A proline on a surface loop of the target, a YbjN domain-containing protein from Deinococcus, lay against two helices of a 92-residue minibinder. Nearby, the binder's N-terminal loop ran alongside a target strand. All structures and binding effects described here were computed, and none was measured.

Target sequence: MKLSCVPVLALLVFSSGRAATGEVLDSRPATVLQVVTQAGYSAKLNPGDSKNGPFITLTIDGDVVYLNLEGCKADGCKRVDATTGYDADTSSDEVTEYVNGWNASHYTQAYSDTEEEVAYLDSSYLMTGGYTRANMVAWLKAYLDDLTDFADNLP

Starting binder: GKQREKEIDLSLDSLKDPYEEYKGKLEEYLRLKAEAPSEQEPDVQQSRTQLEAVVLFLDEVFEKAKDNEDPDIKAAVEDLKKLKAQIEEALA

Folding the sequences together gives this model.
């Protein structure tokens, strides 16, 4: 086919120079959703309401991970707070020792809520000043790797 | 351990409060669309994406509320259904 790849090709060659992997992105909810979906995750944006700010849900192997968008204004949000909770006997010494041991050896934050009998794993990503796609995806992947280990070994 | 999920709150306050919020999002989208040189402008696309999220969320609300017989809840749901239709028309 003689349709010219040529002029678009010249532009595509220069536009494909991976400078976009270092491009600084804005922190608006749709941009964060795009980053997450383009990384291959099944994600949905929830708009929030008067009581809840916006958040993104990830569905991973049937589990739901929450990415809460915090400090949102018209030009973007300050931070993403990843959180996932699992039912646990939080009154037990075994769960308490697991959570404390987790925090001593990991960069994600574990804690338990004794009133609701839930153990949580959290991580925060600051978007103030901008971020790159690769950096946010690396953060999310590290959180999800920790989450798998956390959930598999939660007493 | 079994995962804990957020649940949709079907209280009257939880249904009436978002009506004004989502209507405000619709009005902002229409303003941005009218002022922009094209619909591909980033601010228009960001606003469009947020309204698309509202439509999907409202569908979940309607499914969860379908058997609720409280007349105040039914009236609030009816208002949200009308708003959803206005949003869908704007997004068309």
């Amino acid at each position: 086919m003689k349709l010219s790849c040529v002029p678009v090709l010249a532009l595509l060659v220069f536009s494909s120079g991976r400078a976009a992997t270092g491009e600084v992105l804005d922190s608006r909810p749709a941009t964060v959703l795009q980053v997450v979906t383009q990384a291959g995750y099944s994600a949905k944006l929830n708009p929030g309401d008067s009581k809840n700010g916006p958040f993104i849900t990830l569905t991973i192997d049937g589990d739901v991970v929450y990415l809460n968008l915090e400090g949102c204004k018209a030009d973007g949000c300050k931070r993403v707070d990843a959180t996932t909770g699992y039912d646990a006997d939080t009154s037990s010494d075994e769960v308490t020792e697991y959570v404390n041991g987790w925090n001593a050896s990991h960069y994600t934050q574990a804690y338990s809520d004794t009133e609701e009998e839930v153990a949580y794993l959290d991580s925060s990503y600051l978007m103030t000043g901008g971020y790159t796609r690769a950096n946010m995806v690396a953060w999310l992947k590290a959180y999800l790797d920790d989450l798998t280990d956390f959930a598999d070994n939660l007493p | 351990g079994k995962q804990r999920e957020k649940e949709i709150d079907l209280s009257l306050d939880s249904l009436k409060d978002p009506y004004e919020e989502y209507k405000g999002k619709l009005e902002e989208y229409l303003r941005l669309k009218a002022e922009a040189p094209s619909e591909q402008e980033p601010d228009v696309q960001q606003s469009r994406t947020q309204l698309e999220a509202v439509v999907l969320f409202l569908d979940e609300v309607f499914e969860k509320a379908k058997d609720n017989e409280d007349p105040d809840i039914k009236a609030a749901v009816e208002d949200l259904k009308k708003l959803k239709a206005q949003i869908e028309e704007a997004l068309a």

That proline, target Pro47, touched Tyr22 in the binder's first helix and Val54 and Phe57 in its second. Each trial altered the best binder so far, called the baseline, and was judged against it.

Trial 1 changed Arg4 to Tyr and Lys6 to Arg in the binder's loop, and the design ranked higher. Position 4 kept its backbone hydrogen bond to target Gly85 but exchanged salt bridges with Asp87 and Glu116 for packing against Gly85, Val118 and Tyr120, a surface suited to an aromatic ring. Arg6, like the lysine, hydrogen-bonded to target Tyr66 and Asn68, and binder Glu5 gained contact with target Val64. Both substitutions entered the baseline, their separate contributions unknown.

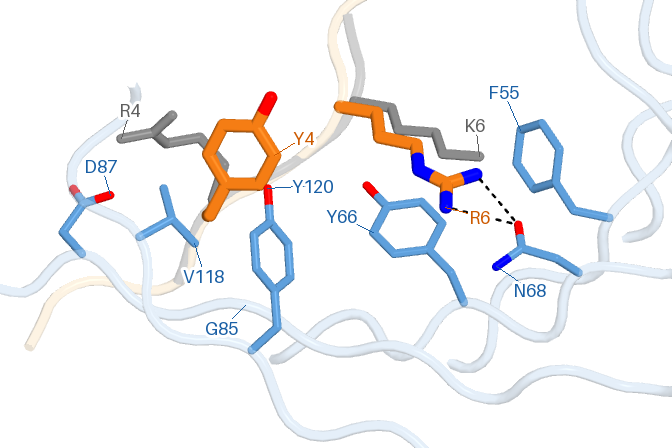
Arg4 to Tyr and Lys6 to Arg near target Tyr66, Asn68, Gly85 and Tyr120, with old side chains gray, new ones orange and target residues blue. Throughout, dashed lines are the polar contacts of just the one model drawn; the text counts only contacts that most of the models share.

In trial 2, Glu5 to Phe in the loop and Asp13 to Glu in the first helix gave a far poorer predicted binder. Phe5 still touched target Val64, and Glu13 added a salt bridge to target Lys51, so the contacts did not explain the drop.

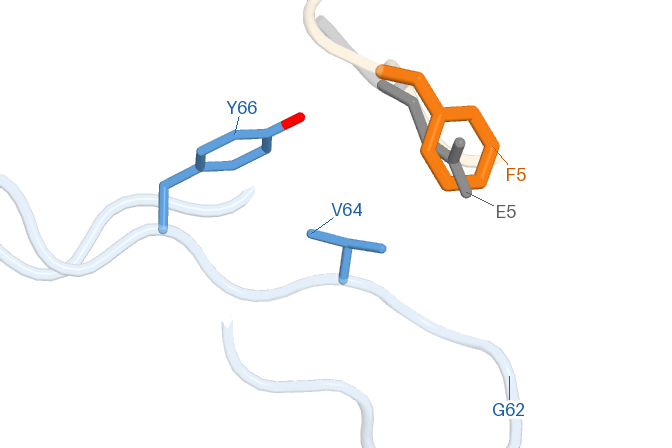
Glu5 to Phe beside target Gly62, Val64 and Tyr66.

Trial 3, Asp17 to Ser with Tyr22 to Gln in the first helix, ranked far lower. Either residue at position 17 only grazed target Ser50. Gln22 still met target Pro47 but lacked the tyrosine's hydrogen bond to the Gly48 backbone. Aromatic rings pack well on proline, so losing both ring and bond was a plausible cause, though not an isolated one.

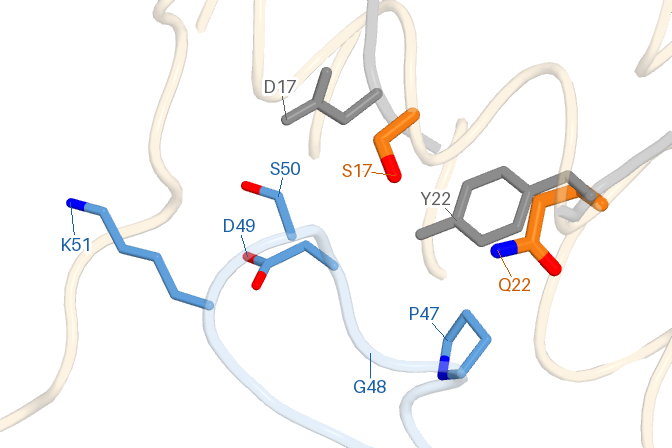
Asp17 to Ser and Tyr22 to Gln along target Pro47, Gly48 and Ser50.

Glu5 to Trp, alone in trial 4, was predicted to be very harmful. The indole lay against target Tyr66, Thr83 and Tyr120 instead of Val64, while binder Lys2 and Gln3 lost their hydrogen bonds to the target backbone. Accommodating the large ring probably pulled the loop out of place.

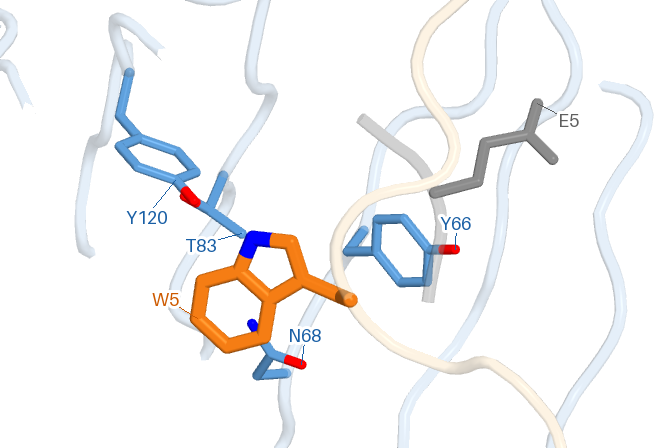
Glu5 to Trp near target Tyr66, Thr83 and Tyr120, with the old binder laid onto the new pose.

Trial 5 changed the loop's Gln3 to Phe and ranked lower. The ring kept the packing against target Asp63, Val64 and Tyr86, but could not replace the amide's hydrogen bond to the Val64 backbone. Binder Glu5 also lost its contact there. Position 3 seemed to benefit from a polar partner as well as packing.

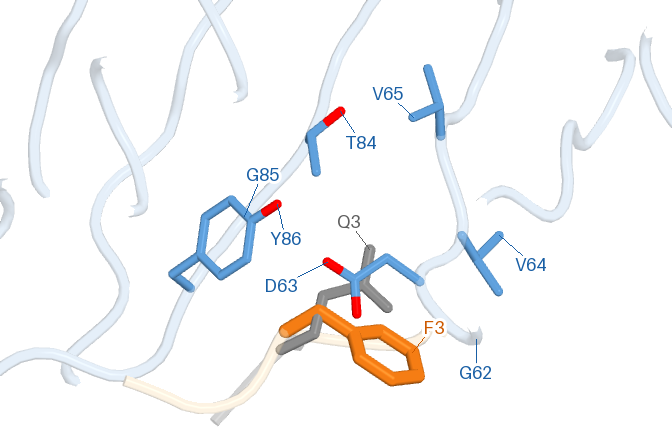
Gln3 to Phe among target Asp63, Val64 and Tyr86.

Tyr4 to Arg and Arg6 to Phe made trial 6 a far poorer predicted binder. It could not be placed reliably on the target, so its contacts were unknown. Phenylalanine's side chain could not have supplied Arg6's hydrogen bond to target Asn68, which offered one possible reason.

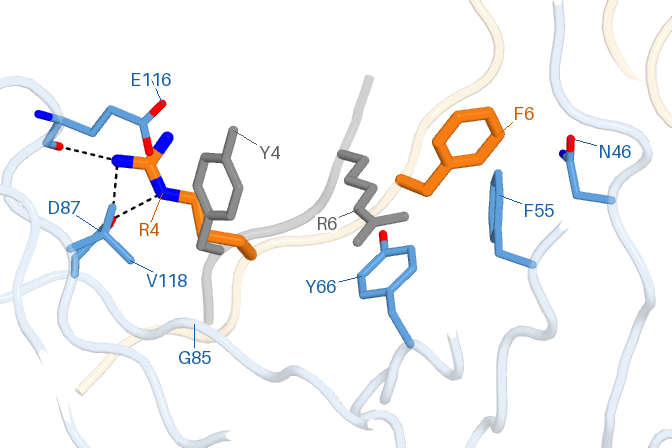
Tyr4 to Arg and Arg6 to Phe with target Phe55, Tyr66, Gly85 and Asp87.

In trial 7, Phe57 to Asn in the second helix ranked far lower. The phenylalanine had rested on target Pro47, and the variant had no dependable modelled position. A small polar amide was presumably a poor replacement against the proline's nonpolar ring.

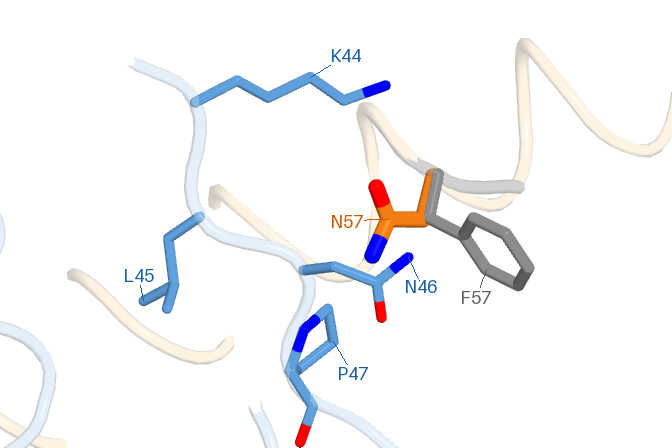
Phe57 to Asn near target Leu45, Asn46 and Pro47.

Trial 8 paired Arg6 to Gln with Ser14 to Asp in the first helix and was predicted to be very harmful. How this variant would sit was uncertain. Ser14 had only brushed target Lys51, whereas Arg6 had engaged target Tyr66 and Asn68, making the loss of arginine the likelier, though unproven, cause.

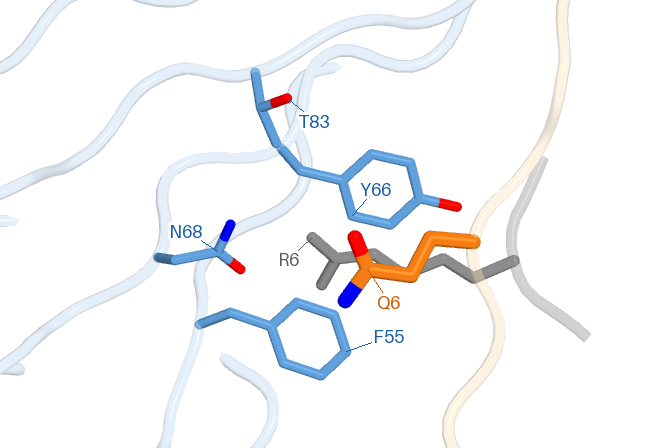
Arg6 to Gln beside target Phe55, Tyr66 and Asn68.

Gln50 to Met in the second helix, trial 9, was predicted to be helpful. The glutamine had scarcely reached target Pro29 and Leu45. Methionine settled against target Pro29 and Pro47, and binder Ala53 also came into contact with the latter. A flexible nonpolar side chain apparently suited this hydrophobic patch better than an amide did. Met50 joined the baseline.

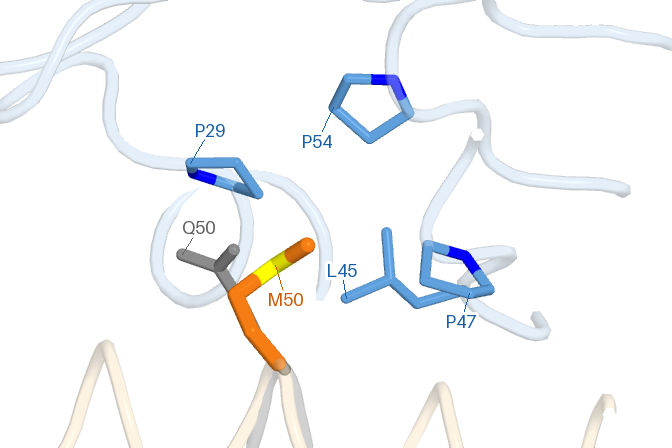
Gln50 to Met among target Pro29, Leu45 and Pro47.

Trial 10 changed only Arg6 to Leu, and the design ranked far lower. Leucine preserved the packing and backbone hydrogen bond with target Tyr66, but the bond to Asn68 disappeared, as did binder Glu5's contact with target Val64. This suggested that position 6 needed a long side chain with a hydrogen-bonding tip.

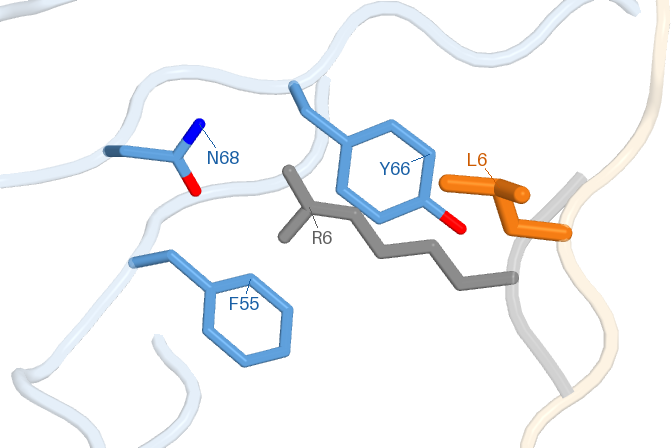
Arg6 to Leu against target Phe55, Tyr66 and Asn68.

In trial 11, Pro18 to Tyr in the first helix and Gln46 to Ala in the second gave a better predicted binder. Tyr18 lay against target Asp49, which the proline had hardly touched. Binder Asp17 and Glu21 gained packing on target Ser50, with Asp17 also bonding to its backbone. Ala46 gave up hydrogen bonds to target Ala30 and Thr31, and binder Ala53 left target Pro47. A closer fit along the first helix may have outweighed these losses, although neither substitution was tested alone. Both were carried forward.

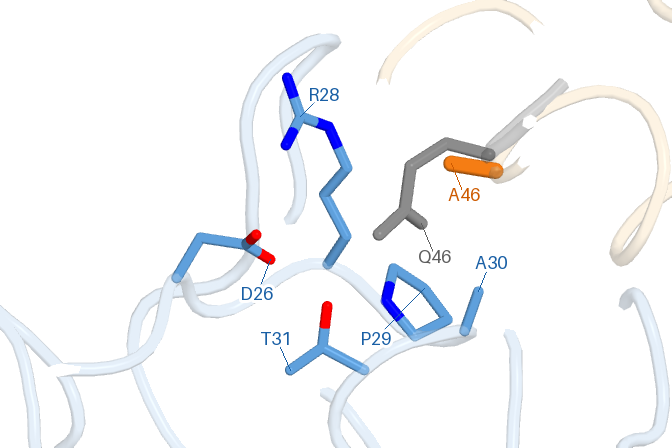
Gln46 to Ala near target Arg28, Ala30 and Thr31.

Trial 12, Lys25 to Trp in the first helix with Phe57 to Leu, ranked far lower. Both new side chains touched target Pro47, yet binder Asp17 lost its packing on target Ser50 and its bond to that backbone. Reshaping the cluster around the proline may have shifted the helix, or leucine may have replaced the ring poorly.

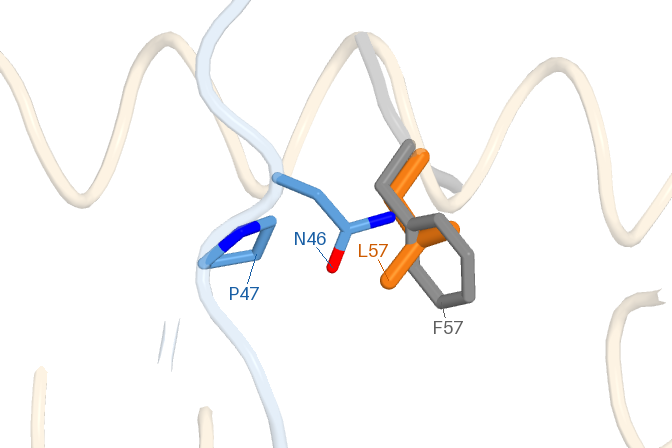
Phe57 to Leu beside target Asn46 and Pro47.

Arg6 to Leu and Tyr22 to His, combined in trial 13, were predicted to be very harmful. Histidine retained the tyrosine's contacts with target Pro47 and Gly48, though binder Glu21 slipped off target Ser50. Leu6 reached target Phe55 but again lacked the Asn68 bond. Since leucine alone had been so costly, little could be concluded about histidine.

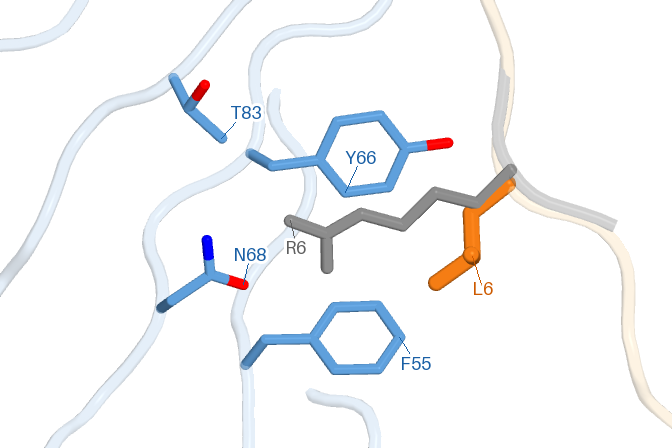
Arg6 to Leu with target Phe55, Tyr66, Asn68 and Thr83.

Trial 14 changed Asp17 to Pro and Ala46 to Ile, producing a far poorer predicted binder. No trustworthy arrangement of the complex emerged. Proline could not have reproduced Asp17's hydrogen bonds to target Ser50, and branched isoleucine might have crowded target Arg28 and Ala30. Either could have been responsible.

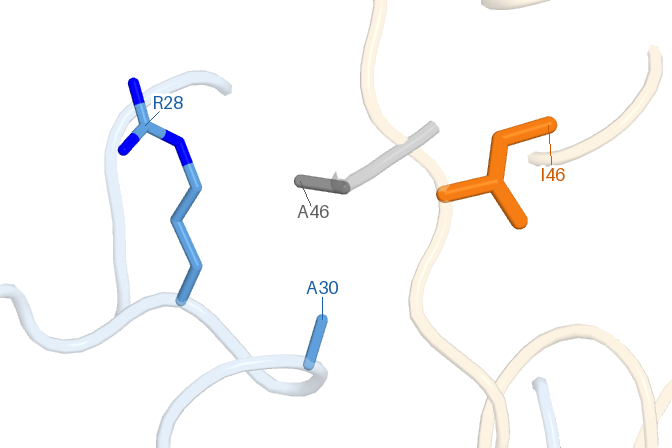
Ala46 to Ile near target Arg28 and Ala30, with the variant laid onto the earlier design's pose.

In trial 15, Tyr4 to Arg with Val54 to Ile was predicted to be harmless. Arg4 kept the backbone bond to target Gly85 and contact with Val118, trading Tyr120 packing for an Asp87 salt bridge and a bond to the Glu116 backbone. Ile54 touched target Pro47 as valine had. Position 4 thus appeared to accept either chemistry, unless isoleucine masked a cost. The baseline stayed unchanged.

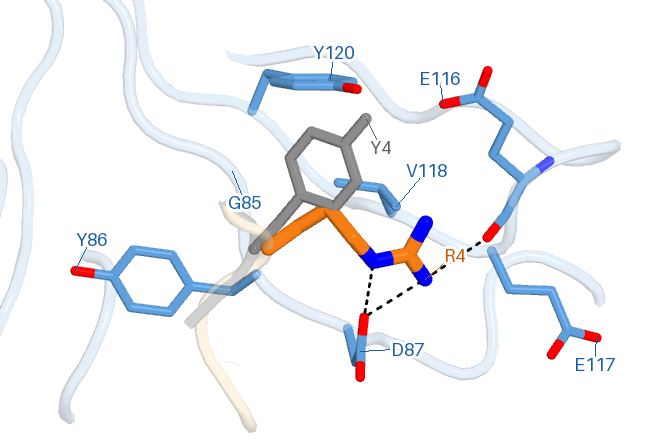
Tyr4 to Arg among target Gly85, Asp87, Glu116 and Val118.

With Arg6 to Thr and Tyr18 to Asn, trial 16 ranked far lower. Thr6 lost the hydrogen bonds to target Tyr66 and Asn68, Asn18 only skimmed target Asp49 and Ser50, and binder Asp17 lost its bond to the Ser50 backbone. Both replacements seemed too short to reach their partners well.

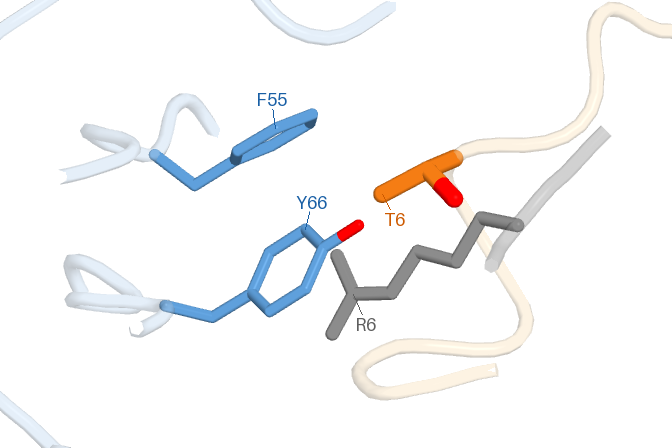
Arg6 to Thr near target Phe55 and Tyr66, with the old binder laid onto the new pose.

Trial 17, Lys2 to Asn in the loop with Asp43 to Trp in the second helix, ranked about level with the baseline. Asn2 kept the backbone pairing with target Asp87, which required no particular side chain. Trp43 gave up a salt bridge to target Arg28, suggesting that this charge pair was dispensable. Neither substitution was kept.

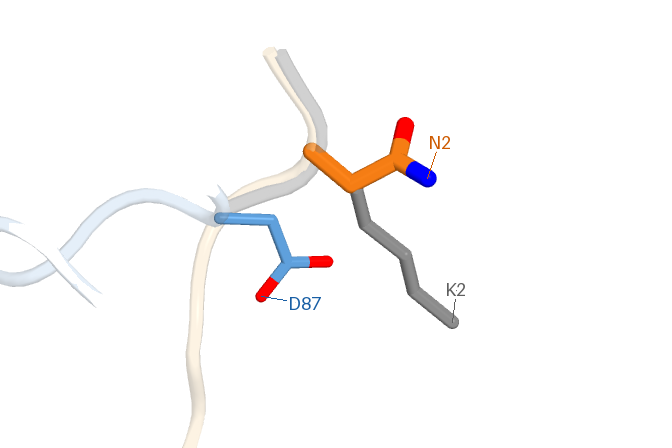
Lys2 to Asn beside target Asp87.

Gly1 to His and Gln3 to Arg, in trial 18, were together predicted to be harmless. Where glycine had made little contact, His1 hydrogen-bonded to the target backbone at Asp87, Leu154 and Pro155. Arg3 replaced the bond to target Val64 with an Asp63 salt bridge and a hydrogen bond to Tyr86. The added contacts brought no clear gain, and the baseline stood.

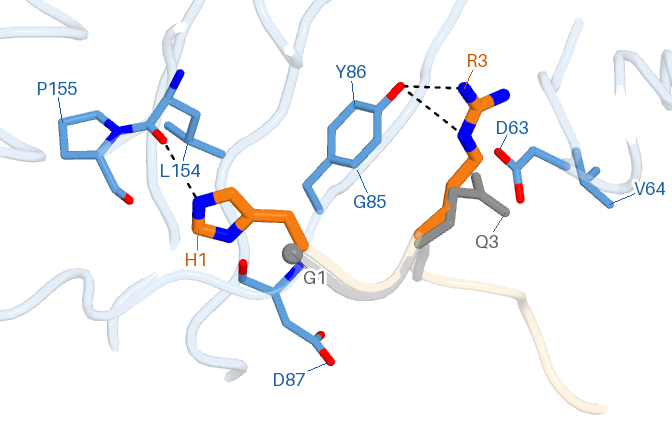
Gly1 to His and Gln3 to Arg near target Asp63, Tyr86, Asp87 and Leu154.

The best design of the series came from trial 11 and ranked far higher than the start. It carried Arg4 to Tyr, Lys6 to Arg, Pro18 to Tyr, Gln46 to Ala and Gln50 to Met, and its interface was predicted with confidence.

Final binder: GKQYEREIDLSLDSLKDYYEEYKGKLEEYLRLKAEAPSEQEPDVQASRTMLEAVVLFLDEVFEKAKDNEDPDIKAAVEDLKKLKAQIEEALA

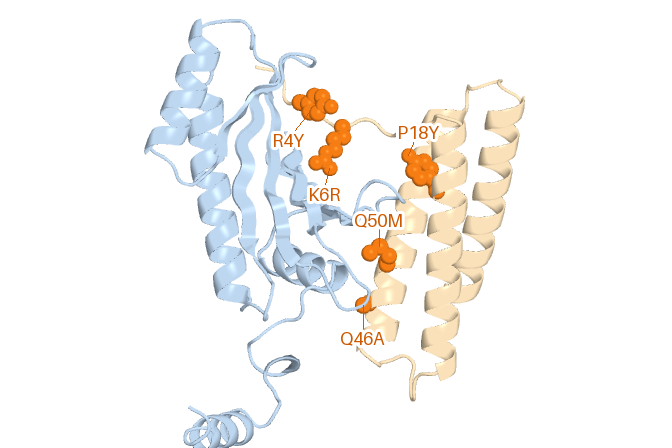
The whole final complex, with the target pale blue, the binder pale orange and side chains that differ from the start as orange spheres.

Along the target's strands, the predictions favored a binder loop paired through its backbone at positions 2 and 4, with tyrosine or arginine at 4, a hydrogen-bonding side chain at 3 and, most clearly, arginine at 6 reaching target Asn68. Around target Pro47, they favored the binder's aromatic Tyr22 and Phe57, nonpolar Met50, and valine or isoleucine at 54, with Asp17 and Tyr18 holding the adjoining stretch of target loop. They disfavored bulky aromatics at binder positions 3 and 5, shorter or nonpolar side chains at 6, a small polar residue at 57, and combinations that loosened the first helix from target Ser50.